Mutations in a nanobody against a Chryseobacterium PPC domain protein

The target is a PPC domain-containing DNA-binding protein from Chryseobacterium.

Target sequence: MNSQIVTGNLWTAHKIEDCYIVKLQDKANITEALNDFIAYEKIKSGNISGVGIVKEMTLRFLDPTVKQYLYTHLNNPIDVQDISGCISESEGKPVLFLNATMEWKNETTLSGQLMDAKVYGCTEFLFYSINNTEMFTEKCLNLGKTSSWSFN

Starting nanobody: QVQLVESGGRLVQTGGSLRLSCAASGDGLSEYDFGWFRQAPGKEREFVAAIRSDGDTTYYADSVAGRFTISRDNAKNTVALQMNSLKPEDTAIYYCAAARGNVRLGDYSYWGQGTQVTVSS

Here is the predicted structure of the unmutated complex.
Amino acid sequence: MNSQIVTGNLWTAHKIEDCYIVKLQDKANITEALNDFIAYEKIKSGNISGVGIVKEMTLRFLDPTVKQYLYTHLNNPIDVQDISGCISESEGKPVLFLNATMEWKNETTLSGQLMDAKVYGCTEFLFYSINNTEMFTEKCLNLGKTSSWSFN
Amino acid sequence: QVQLVESGGRLVQTGGSLRLSCAASGDGLSEYDFGWFRQAPGKEREFVAAIRSDGDTTYYADSVAGRFTISRDNAKNTVALQMNSLKPEDTAIYYCAAARGNVRLGDYSYWGQGTQVTVSS
């Protein structure tokens, strides 16, 4: 009785108290779909985590060799072991930040801020609502600034 | 040995577009990563863009992302940099660079002589 199903454009969410299981359909743009879910359910703050296969992925990271923030584009499907992030308010509007981690070419771990990607098959996210405190907001914004790289 | 020759640098106006080309010669070029760097007067050389030997993976500096596109044509052994929405800050000598695949972006072994791009206001 405490569960509800909500459907939007290329996503469905199953709400259980303060938790959602959000499934994105094939071909969904991850950031667009999650932002639509956030707006539809009037989400203000919380943590989100997920997994899945994506394509046309754009990551942003700091490269230590050239000491610059770079964008990397990977068009082919890749299995992402962790997509994690948060939602918090900035200037009265919810802001979504995502980080993705994957094994790339069997010998390296690639990690960075997930700017966008397209679902290949299905992706599933777990969202937990968290009070929007000053400490949480600062932590969430700092995740966007601590994107990392990993090339062995 | 790999030799790189850049071409296409010229004077363009702010908001204009320009395509740079890098002709590569040598053995095994399909296994090489290629990159573009630039150096403005009085500044350190900075990374602009790179394309891996797999032809799928590209990298862009934050300052050029969304405006520049790197591509490669292995049949012609050329690497191109399409530069759109040019700004005066893009004024620099642009260098093509190459390294055998899977190296770090700063570890290029071969460099061209450079081509001058000037963006007028």

All structures and binding effects described here are predicted by computation, and none has been measured.

The first mutant carries Y59N in CDR2 (numbering is sequential along each chain) and is predicted to bind more tightly than the starting design. Tyr59 rests against target Phe61, Thr72 and Phe151, whereas Asn59 hydrogen-bonds to Thr72. The backbone of binder Thr58 loses its own bond to that threonine. A small polar partner seems to suit Thr72 better than a ring does. This mutant becomes the parent, the best design so far, on which further mutations are made and judged.

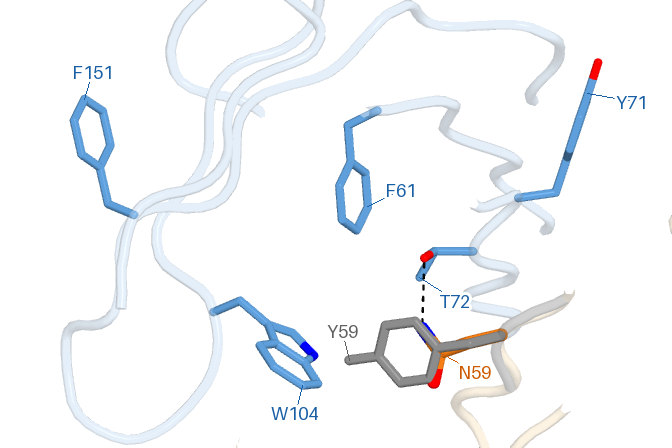
Y59N, with the old side chain in gray, the new one in orange, and target Phe61, Tyr71, Thr72, Trp104 and Phe151 in blue. Only one of the repeated predictions is pictured each time, with dashes for its possible hydrogen bonds; the description keeps to bonds found in a majority of the models.

V103K, in CDR3, leaves predicted binding about the same. Neither valine nor lysine keeps a steady contact with the target, which probably explains why the added charge matters so little. The parent keeps Val103.

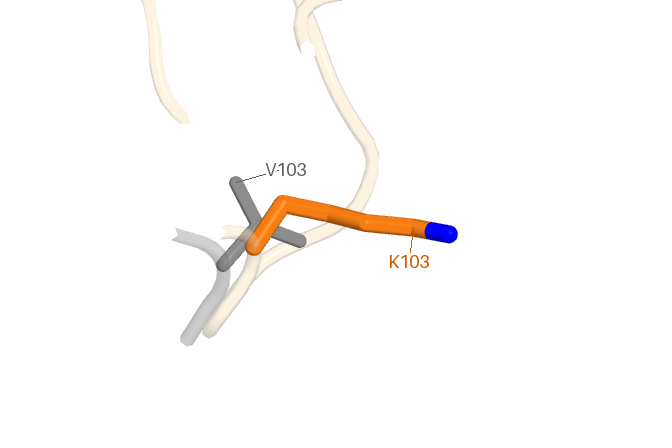
V103K, with no target residue near enough to be drawn.

With L105H, also in CDR3, the nanobody is predicted to bind much more weakly. Leu105 only grazes target Asp63, Thr65, Val66 and Leu70, while histidine settles against Thr65 and Val66. The cost appears to fall on the binder's framework: Phe47 loses its packing against target Val66 and its backbone hydrogen bond to Gln68, and binder Asp62 loses its salt bridge to target Arg60. The mutation is dropped.

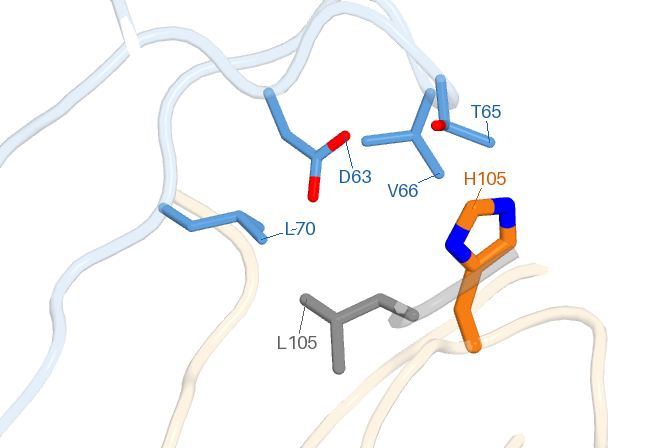
L105H beside target Asp63, Thr65, Val66 and Leu70.

The CDR2 mutant N59L is predicted to bind more weakly than the parent. Leucine is close to asparagine in size, but its side chain cannot hydrogen-bond, and it merely brushes target Phe61, Leu70, Tyr71 and Thr72. Gains elsewhere, including hydrogen bonds from binder Thr58 to target Thr72 and from binder Asp62 to target Tyr71, do not compensate. Asn59 stays, and its advantage over both tyrosine and leucine points to its bond with Thr72.

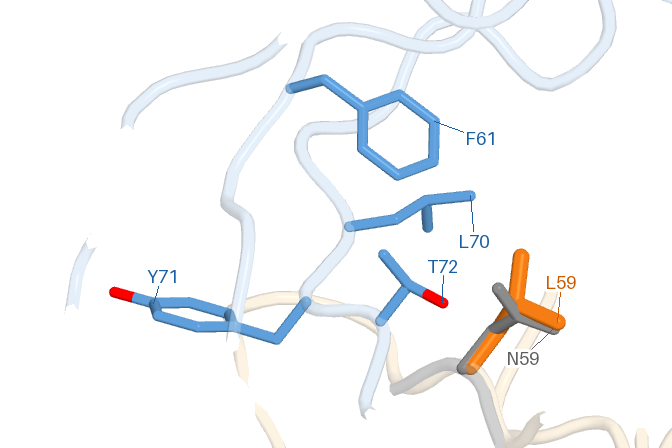
N59L among target Phe61, Leu70, Tyr71 and Thr72.

Combining R52L, D54S and T57S in CDR2 with N102Y in CDR3 gives a mutant predicted to bind far more weakly. In the parent, Asp54 forms a salt bridge with target Lys105 and Thr57 lies against target Trp104, while binder Arg52 and Asn102 skim the same patch. The mutant cannot be placed reliably on the target, so its contacts offer no explanation, and the parent stands.

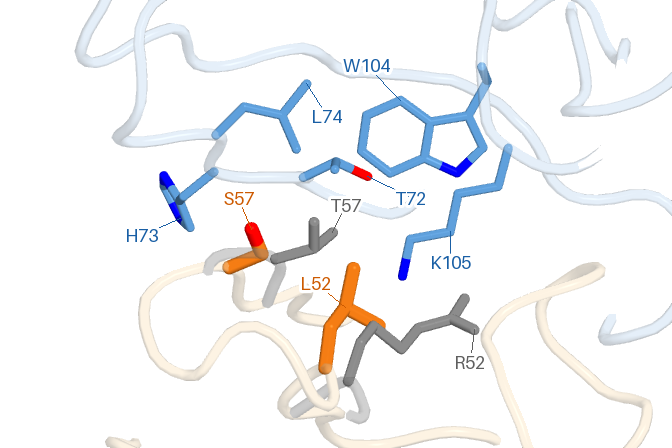
T57S and R52L, shown with target Thr72, His73, Leu74, Trp104 and Lys105.

D56N and T57E in CDR2, together with N102L and V103K in CDR3, yield a mutant predicted to bind more tightly. Asp56 hydrogen-bonds to the backbone of target Asn75 and Asn76; Asn56 instead pairs backbone to backbone with Asn75 and still rests on Asn76. Glu57 lies along target Thr72 and Leu74, where Thr57 contacted Trp104. Binder Leu102 and Lys103 make no lasting contact, so the CDR2 pair is the likelier source of the gain, though no mutant isolates it. All four mutations pass into the new parent.

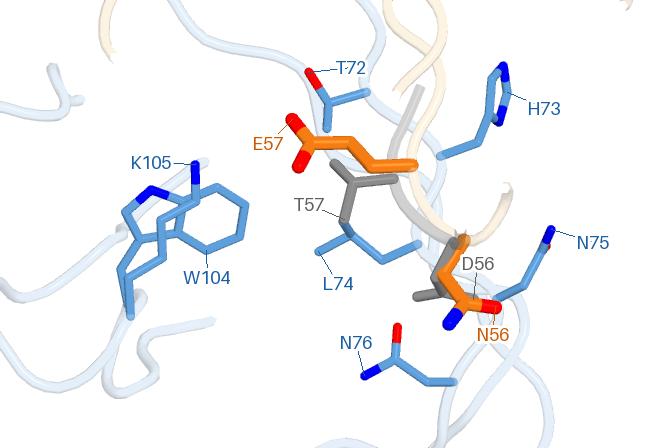
D56N and T57E along target Thr72 to Asn76, with Trp104 and Lys105.

A mutant with E57Y and T58L in CDR2 and G106F in CDR3 is predicted to bind much more weakly. Tyr57 keeps the contacts with target Thr72 and Leu74 and adds Trp104. Leu58 retains the backbone pairing with target His73 and also packs against it, and Phe106 leans on target Thr65 and Val66, which glycine hardly reached. The added contacts do not explain the loss, and none of the mutations is kept.

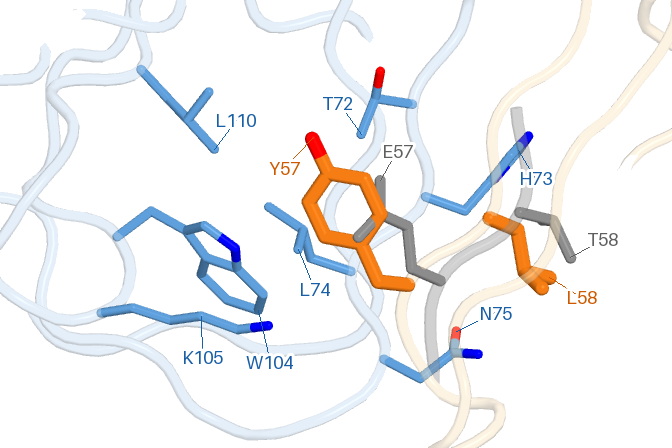
E57Y and T58L near target Thr72, His73, Leu74 and Trp104.

L105R, in CDR3, is predicted to make the nanobody bind more weakly. Unlike the lightly touching leucine, arginine forms a salt bridge with target Asp63 and packs against Leu70 and Phe151. Yet binder Phe47 again loses its backbone hydrogen bond to target Gln68, suggesting that the new contacts come at the expense of the framework's fit. Leu105 stays.

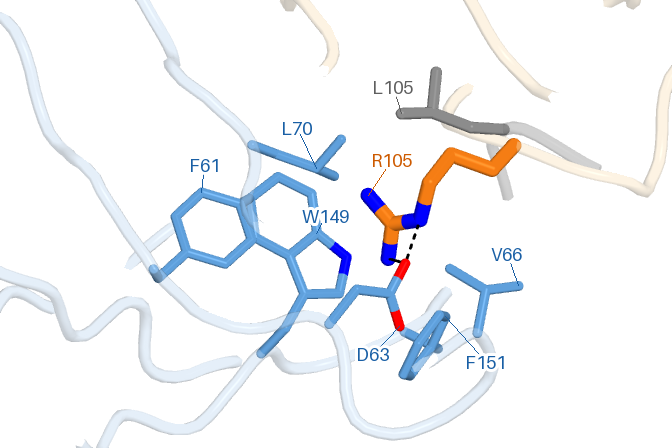
L105R with target Asp63, Val66, Leu70 and Phe151 among its neighbors.

The CDR3 mutant R104Y is predicted to bind about as tightly as the parent. Tyrosine rests on target Thr65 just as arginine does, so that contact seems not to need a charge. A salt bridge appears between binder Glu57 and target Lys105 without clear benefit, and the parent is unchanged.

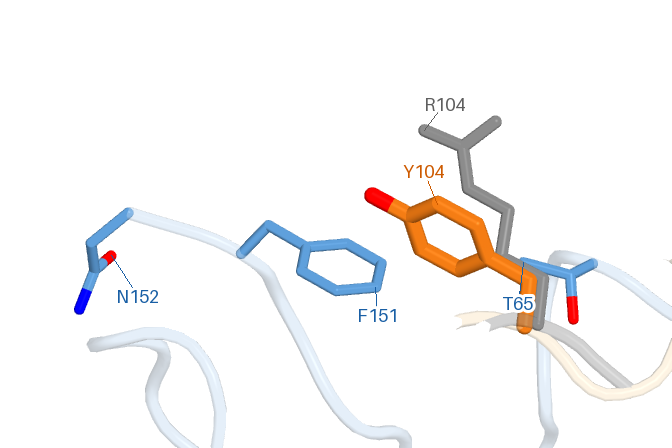
R104Y beside target Thr65, Phe151 and Asn152.

When R104Y is combined with the CDR2 reversions N56D, E57T and N59Y, the mutant is predicted to bind far more weakly. Asp56 loses the backbone pairing with target Asn75, and Thr57 contacts target Leu74 and Trp104 but not Thr72. Tyr59 trades the hydrogen bond to target Thr72 for packing against Phe61, Thr72 and Trp149, while Tyr104 touches target Pro64 and Thr65. Since R104Y alone is neutral, the reversions are the probable cause. The parent is retained.

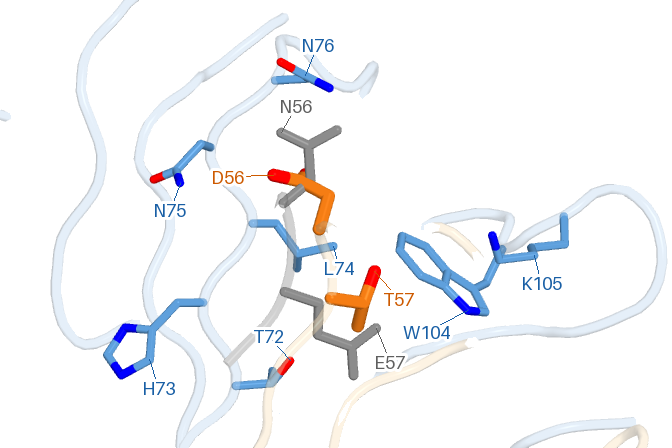
E57T and N56D with target Thr72 to Asn76, Trp104 and Lys105.

N56L and E57K in CDR2, with R104S and G106H in CDR3, produce a mutant predicted to bind much more weakly. Leu56 preserves the contacts of asparagine, and Lys57 additionally reaches target Trp104 and the backbone of Phe151. Ser104 and His106 both hydrogen-bond to target Thr65. Against these gains, binder Phe47 loses its bond to target Gln68. That loss or the charge reversal at binder position 57 may contribute, but the effects cannot be separated, and the set is discarded.

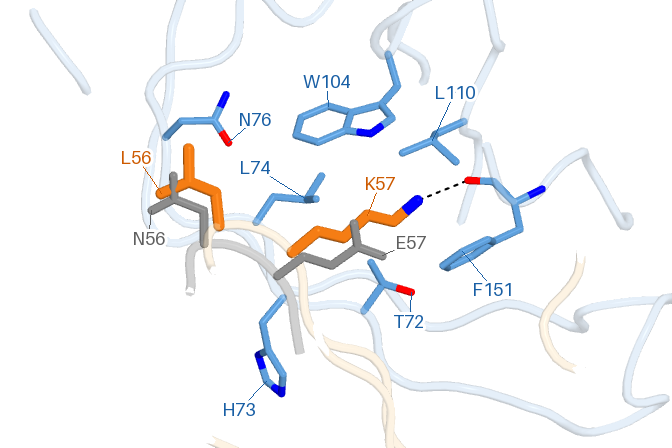
E57K and N56L near target Thr72, Leu74, Asn76, Trp104 and Phe151.

With E57Y in CDR2 and L105P and G106D in CDR3, the nanobody is predicted to bind far more weakly. The mutations replace the glutamate lying on target Thr72 and Leu74 and the residues skimming target Thr65 and Val66. No dependable model of the complex emerges. Adding proline and removing glycine both restrict a backbone and could reshape CDR3, but this is conjecture. The parent stands.

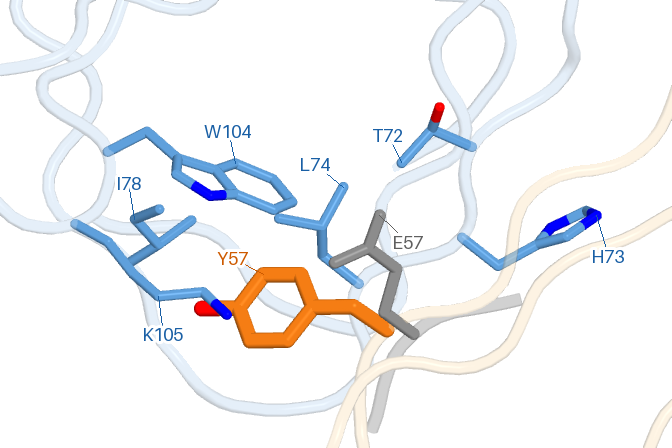
E57Y among target Thr72, His73, Leu74, Ile78, Trp104 and Lys105.

The mutant carrying R52K, E57V and T58S in CDR2 and L105M in CDR3 is predicted to bind much more weakly. Lys52 no longer holds a positive charge near target Lys105 as Arg52 does, and Ser58 keeps the backbone pairing with target His73. Val57, however, leaves target Thr72 and Leu74 for Trp104, and Met105 only grazes target Asp63 and Leu70. As with L105H, binder Phe47 loses target Val66 and Gln68, and binder Asp62 loses its salt bridge to target Arg60. This framework disruption plausibly drives the result, and nothing is carried forward.

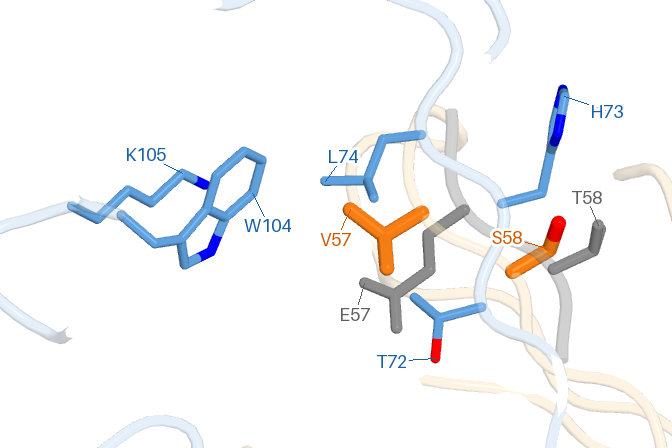
E57V and T58S beside target Thr72, His73, Leu74, Trp104 and Lys105.

R52I and N56G in CDR2, plus R104T and L105Y in CDR3, give a mutant predicted to bind far more weakly. Ile52 makes no steady contact, Gly56 keeps the backbone bond to target Asn75 but no longer rests on Asn76, and Thr104 still touches target Thr65. Tyr105 settles against target Leu70. These modest shifts do not clearly account for so large a loss, though the single mutants make replacing Leu105 a suspect. The parent is kept.

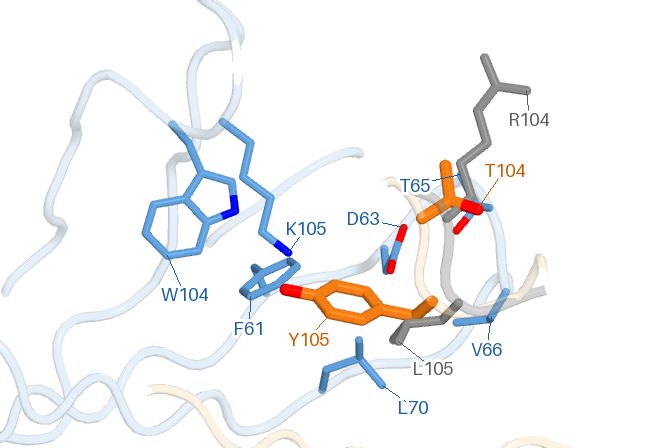
L105Y and R104T near target Asp63, Thr65, Val66 and Leu70.

With G28T in CDR1, T58I in CDR2 and R104Y in CDR3, the nanobody is predicted to bind more tightly. Binder residue 28 has no steady target contact before or after, and Tyr104 stays on target Thr65. Ile58 keeps the backbone pairing with target His73 and adds nonpolar packing against it. Binder Gly55 gains a backbone hydrogen bond to target Asn75, and binder Glu57 a salt bridge to target Lys105. R104Y alone produces that bridge without a gain, so Ile58 is a plausible contributor, but it is not isolated, and Leu58 packs similarly in a much poorer mutant. This mutant becomes the parent.

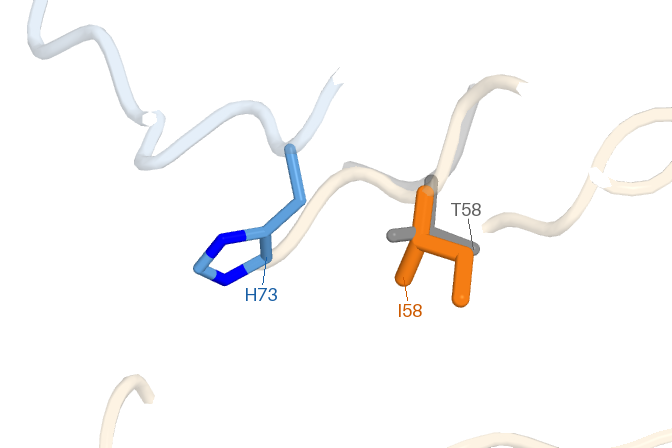
T58I next to target His73.

R52S and N56D in CDR2, with L105I and G106T in CDR3, make a mutant predicted to bind more weakly. Ser52 removes the like charge near target Lys105, Asp56 adds hydrogen bonds to target Asn75 and Asn76, and Ile105 and Thr106 both press on target Val66. Meanwhile the backbone bonds from binder Phe47 to target Gln68 and from binder Gly55 to target Asn75 disappear, and Glu57 comes off target Thr72. These losses seem to outweigh the local gains, and the parent stays.

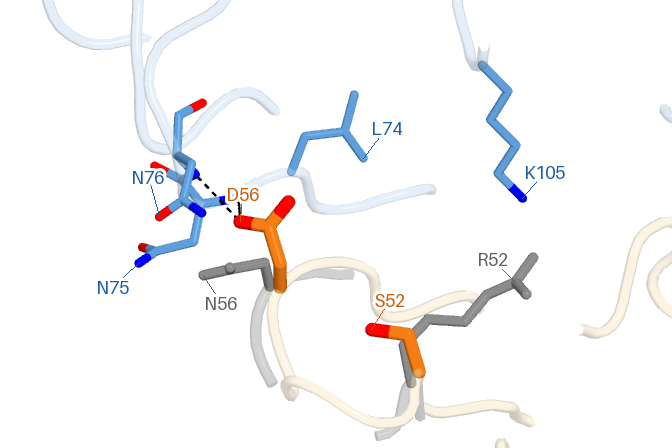
N56D and R52S with target Leu74, Asn75, Asn76 and Lys105.

The best design overall carries G28T, D56N, T57E, T58I, Y59N, N102L, V103K and R104Y. It is predicted to bind much more tightly than the starting nanobody, with a confidently modelled interface.

Final sequence: QVQLVESGGRLVQTGGSLRLSCAASGDTLSEYDFGWFRQAPGKEREFVAAIRSDGNEINYADSVAGRFTISRDNAKNTVALQMNSLKPEDTAIYYCAAARGLKYLGDYSYWGQGTQVTVSS

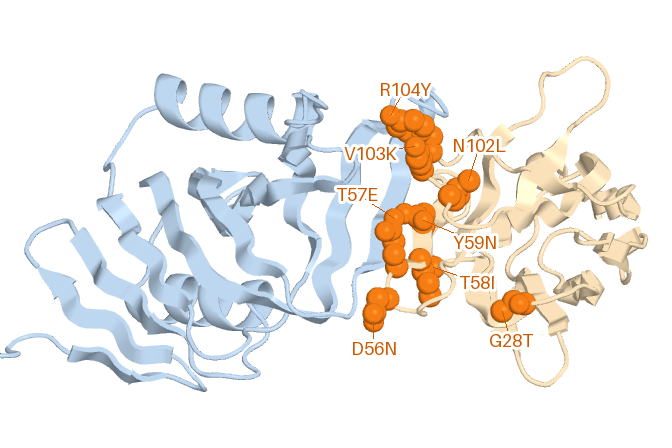
The whole final complex, with the target in pale blue, the binder in pale orange and the side chains that differ from the start as orange spheres.

The predictions favor a binder that pairs its backbone with the target stretch from Tyr69 to Asn75. Binder Asp62, Tyr60, Ile58 and Asn56 bond to target Tyr69, Tyr71, His73 and Asn75, respectively. The clearest side-chain preference along this stretch is a small hydrogen-bonding residue at binder position 59, where asparagine facing target Thr72 outperforms tyrosine and leucine. With support only from combined mutations, the predictions also favor a neutral amide at 56, a glutamate at 57 that lies along target Thr72 and Leu74 within reach of Lys105, and an isoleucine at 58 against target His73.

In the framework, the favored designs keep aromatic Phe47 on target Val66 and Leu70 and acidic Asp62 paired with target Arg60, although neither binder position is mutated here. Every mutant seen to lose the backbone bond between binder Phe47 and target Gln68 is predicted to bind more weakly. In CDR3, position 103 accepts valine or lysine and position 104 arginine or tyrosine, but every mutant that replaces Leu105 fares worse. So does every mutant that replaces binder Gly106 or Arg52, though those change only in combinations. The predictions thus favor a light touch on target Asp63 to Val66, and disfavor extra CDR3 contacts that cost the framework its own.